Student: The target is 6-carboxy-5,6,7,8-tetrahydropterin synthase from Pseudomonadota.

Target sequence: MIYELSKEFRFDAAHTLHRTVDVEPSLRIHGHSYRAEVVLRGQPDTSTGMLMDLSLFERSLEEARNGLDHRFLDEINDLGPATMENLAAWIWRRVKPICPNLWRVTVRRDSDAGACSVFEREAA

Starting minibinder: SEELLQIIKRIFRRALRRLGIDPDKVNVEYTPEPDEHGNMKVIFWFVDPKGKRWVITVARMPDGKTFKVSMPGRAFYIKNN

Modelled complex:
Amino acid sequence: MIYELSKEFRFDAAHTLHRTVDVEPSLRIHGHSYRAEVVLRGQPDTSTGMLMDLSLFERSLEEARNGLDHRFLDEINDLGPATMENLAAWIWRRVKPICPNLWRVTVRRDSDAGACSVFEREAA
Amino acid sequence: SEELLQIIKRIFRRALRRLGIDPDKVNVEYTPEPDEHGNMKVIFWFVDPKGKRWVITVARMPDGKTFKVSMPGRAFYIKNN
């Protein structure tokens, strides 16, 4: 029997776009609302009955959210281009050290139909 | 609605003045987005005269009269009228 525990958070952020046709390129910025779903997977600790300490899980997500929320993503040094793939990987790297049973991070933009997920590798 | 958007733009300009930013000296862009309940919020972004980049969200609160203004690590509220 395998358990999953998931939480979602939202953030609003912007990043630079270059458009030469309609608007002045040096000031072209575009904002999005994002949702991030973070999933832990495994077996509960036998002494606590918990998959993860809930306060620790919540704190890890709030720290990740605070690093992204209402920010210009261009200014985040270790993010790279502000793609859903890079956002998911960035959130992964912030949460994994705190929550070693991290299984999946999914990022979606509210304005788009798509989502990007990053998963833990299965054992060989 | 167009009426709510115009109210939100006025609230945003008041928020800029409260932050010490002259709303007539910035080129502001925005997009309406639904909040978690399907109501309108508006995301504003701009560069202030000192070169600082801002993302600010304005959303109408459930009371219909109060607007939440959100930014990095800070939020405050402005009443319409």

Tutor: Every structure and outcome here is a prediction, with no binding measurements behind it.

Student: What does E29→D do to the binder?

Tutor: It is predicted to be tolerated, without gain, so the starting design remains the baseline. The shorter acid loses the salt bridge to target R28, suggesting that this pairing contributes little.

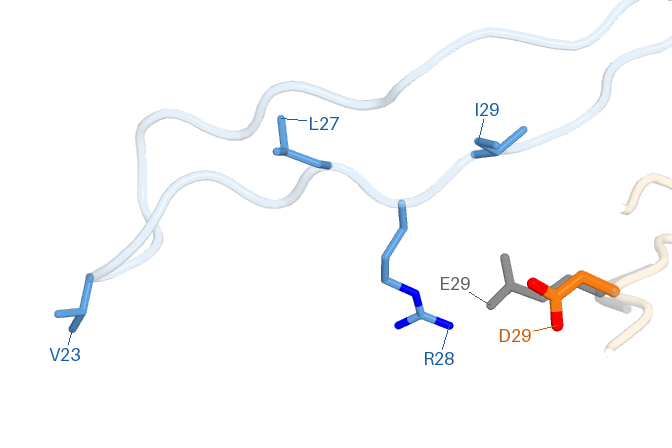
E29→D near target R28 and I29, with the old side chain gray, the new one orange and target residues blue. Here and below, any dashes link polar atoms that lie close in one sampled model; the text counts only contacts that most of the models share.

Student: What about I43→N with W45→L?

Tutor: Predicted affinity falls. Binder I43 rests against target D12, H32 and S33, whereas asparagine keeps only D12. Leucine still covers target I29, H30 and G31 and adds A14, but lacks tryptophan's hydrogen bond to the I29 backbone. Binder T57 also loses its bond to target D12. Either change could be responsible.

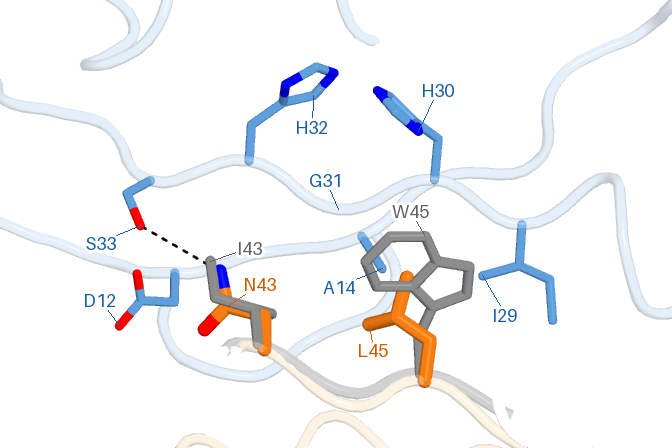
I43→N and W45→L with target D12, A14 and I29 through S33.

Student: And E33→Q with K41→S?

Tutor: This mutant scores level with the baseline and is not kept. Serine gives up lysine's salt bridge to target D12 and hydrogen bond to target S33, while glutamine removes a negative charge near target D110. A loss and a relief may be cancelling.

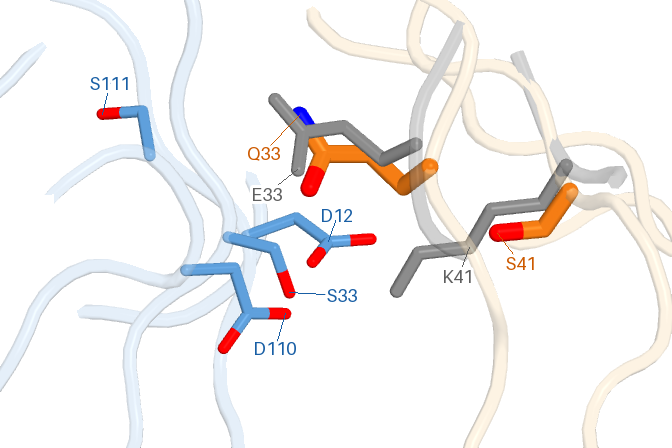
E33→Q and K41→S beside target D12, S33 and D110.

Student: How does P34→K fare?

Tutor: Predicted affinity rises, making this the new baseline. Proline only grazes target D110, while lysine makes a backbone hydrogen bond to target R10. Proline lacks a backbone NH and fits strands poorly, so the benefit may come from the main chain more than the charge. Binder E29 loses its bridge to target R28 along the way.

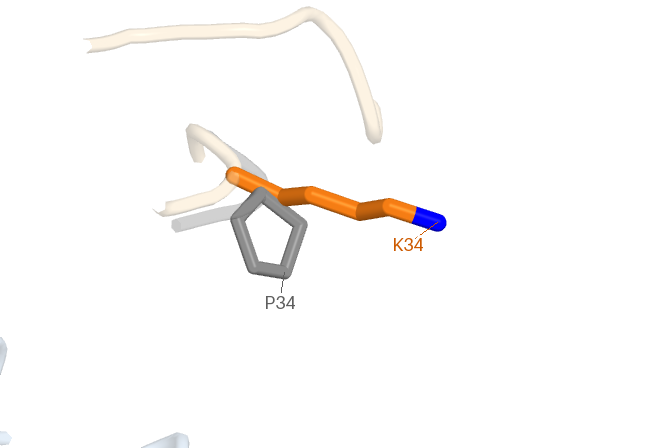
P34→K, with no target residue close enough to be drawn.

Student: Suppose D35→L, E36→W and R53→E come together.

Tutor: They are predicted to be damaging. Binder positions 35 and 36 lose touch with target R10, and binder W45 loses its bond to target I29. At 53, a salt bridge to target E75 becomes a meeting of like charges. That repulsion is a plausible cost, though it isn't isolated.

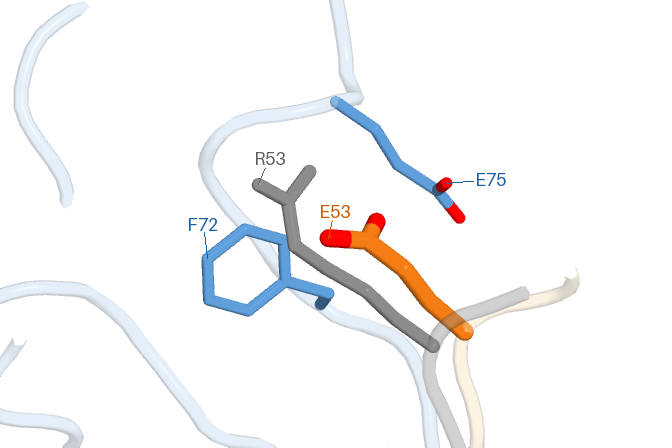
R53→E beside target F72 and E75.

Student: What happens with T57→Q?

Tutor: Predicted affinity falls sharply. Threonine hydrogen bonds to target D12 and H70 and lies against that histidine. The mutant cannot be placed reliably on the target, so its contacts are unknown, but glutamine may be too long for this spot.

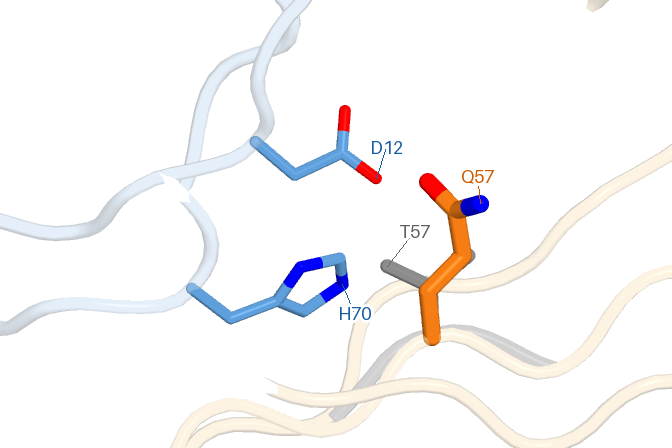
T57→Q laid onto the earlier design's pose, with target D12 and H70.

Student: And I56→M?

Tutor: Predicted affinity holds steady, and the baseline stays. Both side chains merely brush target H70, so the swap probably alters little at the interface.

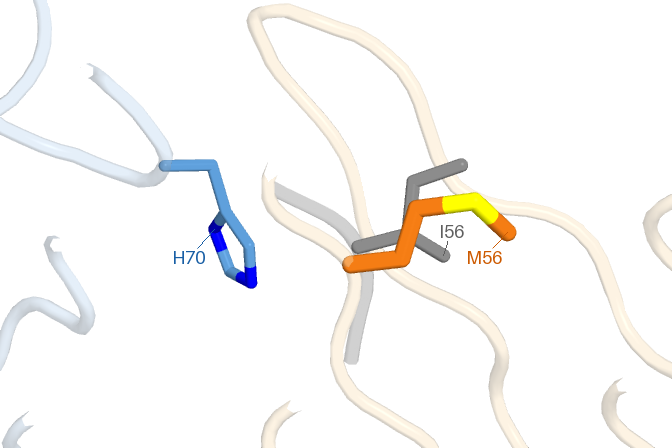
I56→M near target H70.

Student: What comes of E29→N, W45→M and G73→N?

Tutor: The mutant scores above the baseline, and all three changes carry forward. Flexible methionine keeps target I29, H30 and G31 covered and reaches A14, though contact with target F72 and tryptophan's hydrogen bond are gone. Binder N73 gains light contact with target N66 and R71, and position 29 stays marginal. No single change can take the credit.

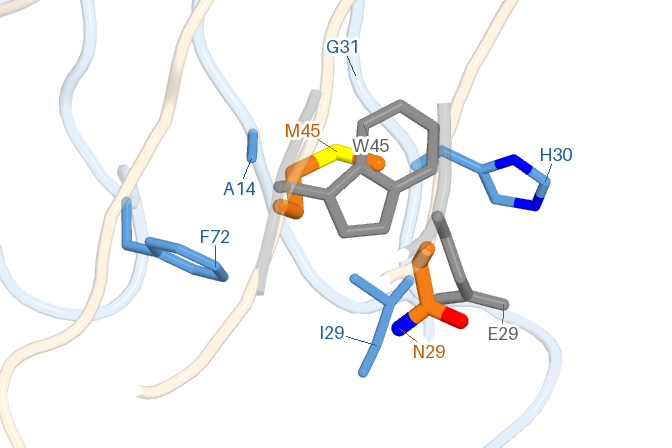
W45→M and E29→N with target A14, I29, H30, G31 and F72.

Student: How about M71→L with P72→I?

Tutor: The pair is predicted to be advantageous and joins the baseline. Binder position 72 shifts from target H70 to target R71, whose long side chain offers isoleucine a partly nonpolar surface. Leucine, like methionine, only skims target H70. The new packing may help, but so might leucine.

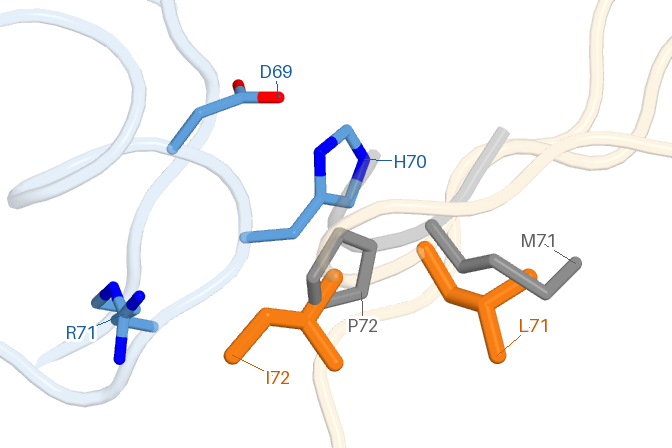
P72→I and M71→L near target D69, H70 and R71.

Student: What do K41→Q and V55→H give?

Tutor: A large fall in predicted affinity. Glutamine keeps the hydrogen bond to target S33 but loses the bridge to D12. Valine nestles against target H70, R71 and F72; histidine adds bonds to the backbone there, while binder T31 and E33 lose theirs to the backbone of target G31 and S33. The bulkier ring may displace the binder.

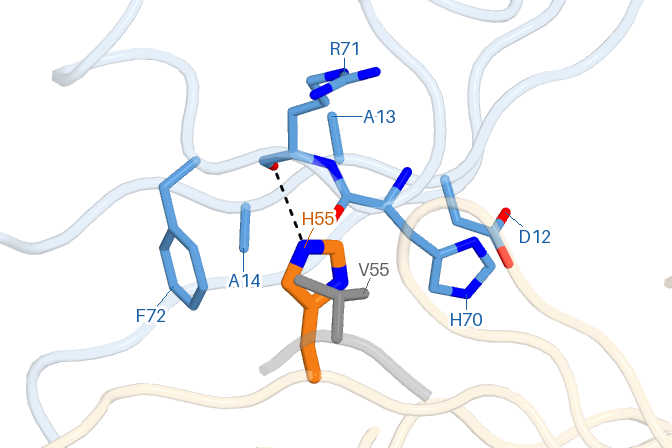
V55→H among target A13, A14, H70, R71 and F72.

Student: And L71→Q with I72→D?

Tutor: This scores below the baseline, even though aspartate forms a salt bridge with target R71. That bridge may not repay the loss of isoleucine's packing. Alternatively, glutamine may suit the binder's own strand less well, since its faint contact with target H70 is unchanged.

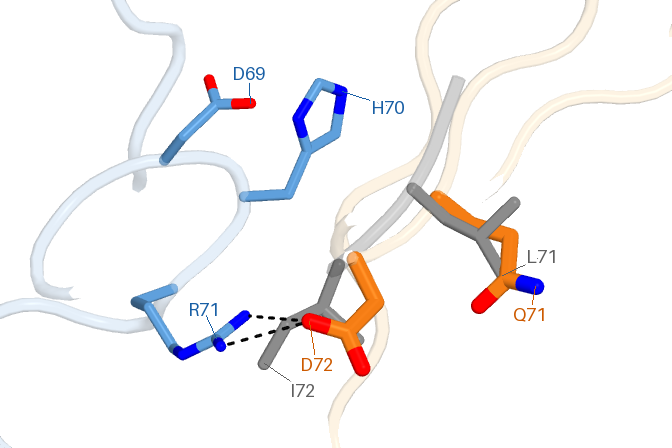
I72→D and L71→Q near target D69, H70 and R71.

Student: What about E33→V, R53→P and S70→M?

Tutor: Predicted affinity falls. Valine loses the hydrogen bond to the target S33 backbone. Proline stays against target F72 but forfeits the bridge to E75, and may distort its strand. Methionine preserves serine's backbone bond to target H70, so the contacts point more toward the other two changes.

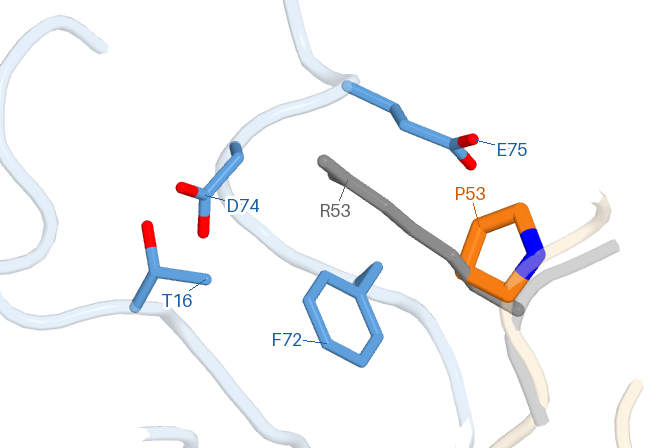
R53→P with target F72, D74 and E75.

Student: How do V47→E, V55→Q and N73→H turn out?

Tutor: They are predicted to be very damaging. Glutamine bonds to the backbone of target D12 and A14 but loses valine's contact with target R71. Binder positions 47 and 73 lose their slight contacts. As with histidine, a larger polar residue at 55 may fit badly despite its hydrogen bonds.

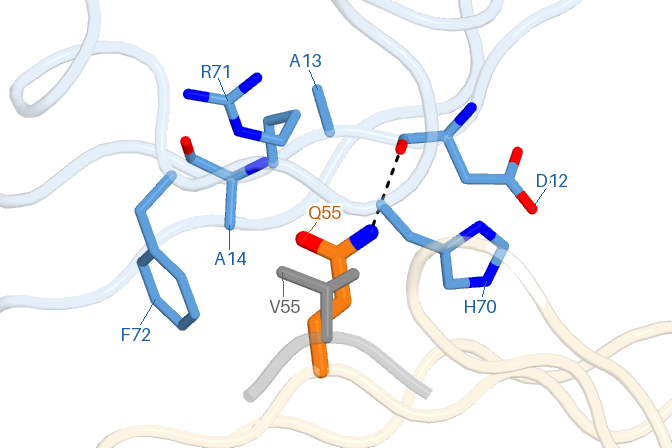
V55→Q among target D12, A14, H70, R71 and F72.

Student: And M45→W, V47→K and L71→Q?

Tutor: The mutant scores far below the baseline. Tryptophan regains its bond to the target I29 backbone, but binder T31 and E33 lose theirs to target G31 and S33. Lysine drops valine's light touch on target I29, and glutamine stays peripheral. Tryptophan's bulk or the loss of two nonpolar strand residues could be responsible.

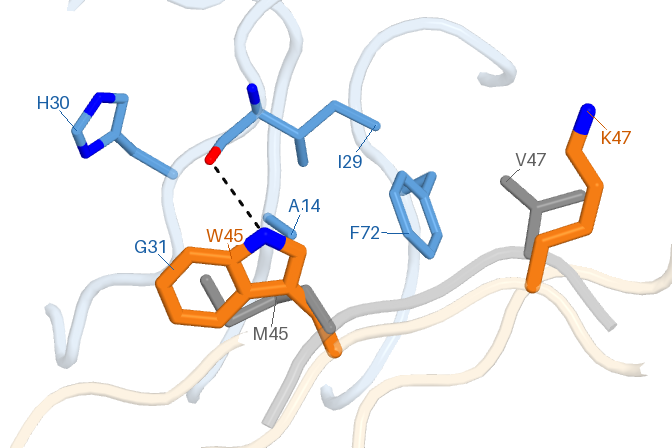
M45→W and V47→K with target A14, I29, H30, G31 and F72.

Student: What follows from E33→D with L71→E?

Tutor: Predicted affinity falls steeply. Aspartate still bonds to target S33, but no longer to its backbone, and sits near the like-charged target D110. Binder position 71 hardly meets the target either way. Still, every mutant with a polar residue there fares worse, hinting that leucine supports the binder's fold.

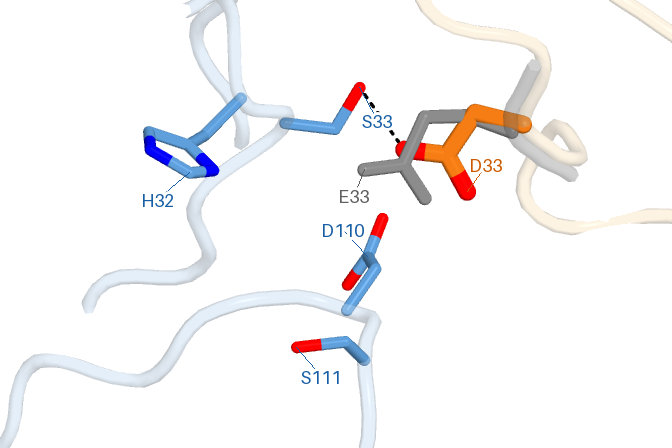
E33→D beside target H32, S33 and D110.

Student: What about N29→D, T57→S and I72→P?

Tutor: That combination is predicted to be damaging. Serine retains threonine's bonds to target D12 and H70, and position 29 remains marginal. Proline leaves target R71 for H70, and binder M45 loses target A14. This fits a role for isoleucine at 72 without proving it.

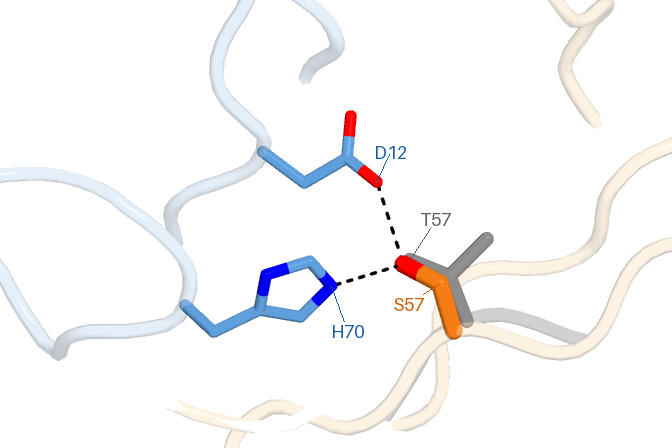
T57→S with target D12 and H70.

Student: And N29→G, K41→F and S70→K?

Tutor: This scores far below the baseline. Phenylalanine lies against target D12 with no charge to pair with it, and binder T57 loses its bond there too, perhaps leaving the acid covered and unsatisfied. Binder K70 keeps the backbone bond to target H70 but brings positive charge near target R65. Glycine makes no lasting contact and may loosen its strand.

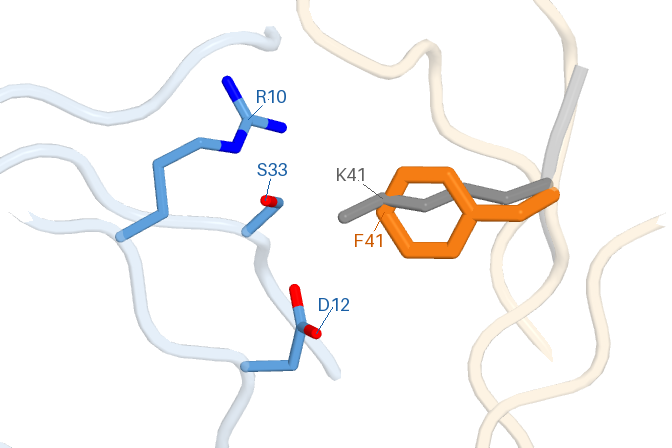
K41→F near target R10, D12 and S33.

Student: What does N73→A do alone?

Tutor: Predicted affinity falls. Alanine loses asparagine's glancing contacts with target N66 and R71. The single change shows that asparagine is preferred, though such slight contacts don't fully explain why.

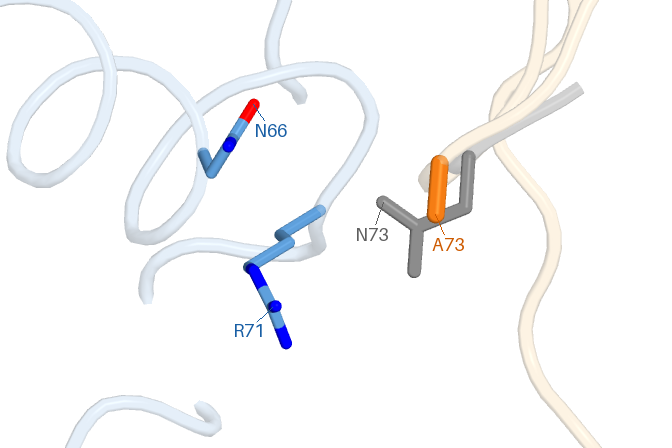
N73→A near target N66 and R71.

Student: And N29→Q?

Tutor: It is predicted to be tolerated, leaving the baseline as it is. The longer amide settles against target I29 and bonds to its backbone, while binder M45 loses target A14, possibly offsetting any gain.

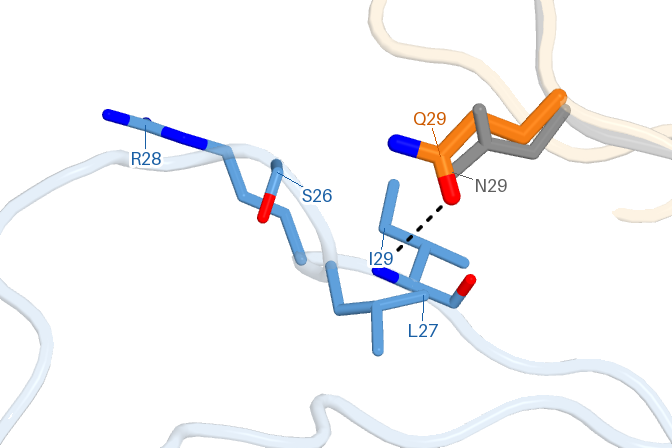
N29→Q beside target S26 through I29.

Student: Which design comes out best overall?

Tutor: The one carrying E29→N, P34→K, W45→M, M71→L, P72→I and G73→N, with predicted affinity far above the start and a confidently modelled interface.

Its sequence: SEELLQIIKRIFRRALRRLGIDPDKVNVNYTPEKDEHGNMKVIFMFVDPKGKRWVITVARMPDGKTFKVSLINRAFYIKNN

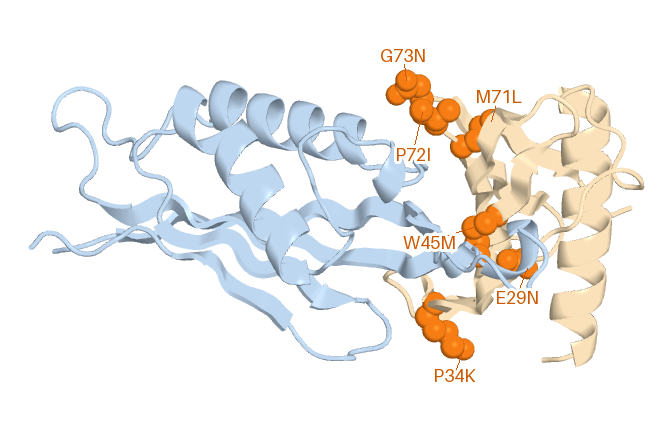
The final complex, with the target pale blue, the binder pale orange and side chains that differ from the start as orange spheres.

Student: So what does this target want from a binder?

Tutor: The predictions favor strands that combine hydrogen bonds with close nonpolar packing. Binder T31 and E33 bond to the backbone of target G31 and S33, and lysine is preferred to proline at 34. Target D12 is met by a positive residue at 41 and a short hydroxyl side chain at 57, which also bonds to target H70, as does the backbone at binder 70. Binder R53 pairs with target E75.

For packing, they favor binder I43 and M45 along target I29 through S33, compact V55 against target H70 through F72, and binder I72 on target R71, flanked by binder L71 and N73.

They disfavor glutamine at 57 and alanine at 73. Less certainly, because the changes come in groups, they disfavor larger polar residues at 55, polar ones at 71, phenylalanine at 41, and an acid or proline at 53. An added hydrogen bond or salt bridge does not by itself ensure higher predicted affinity.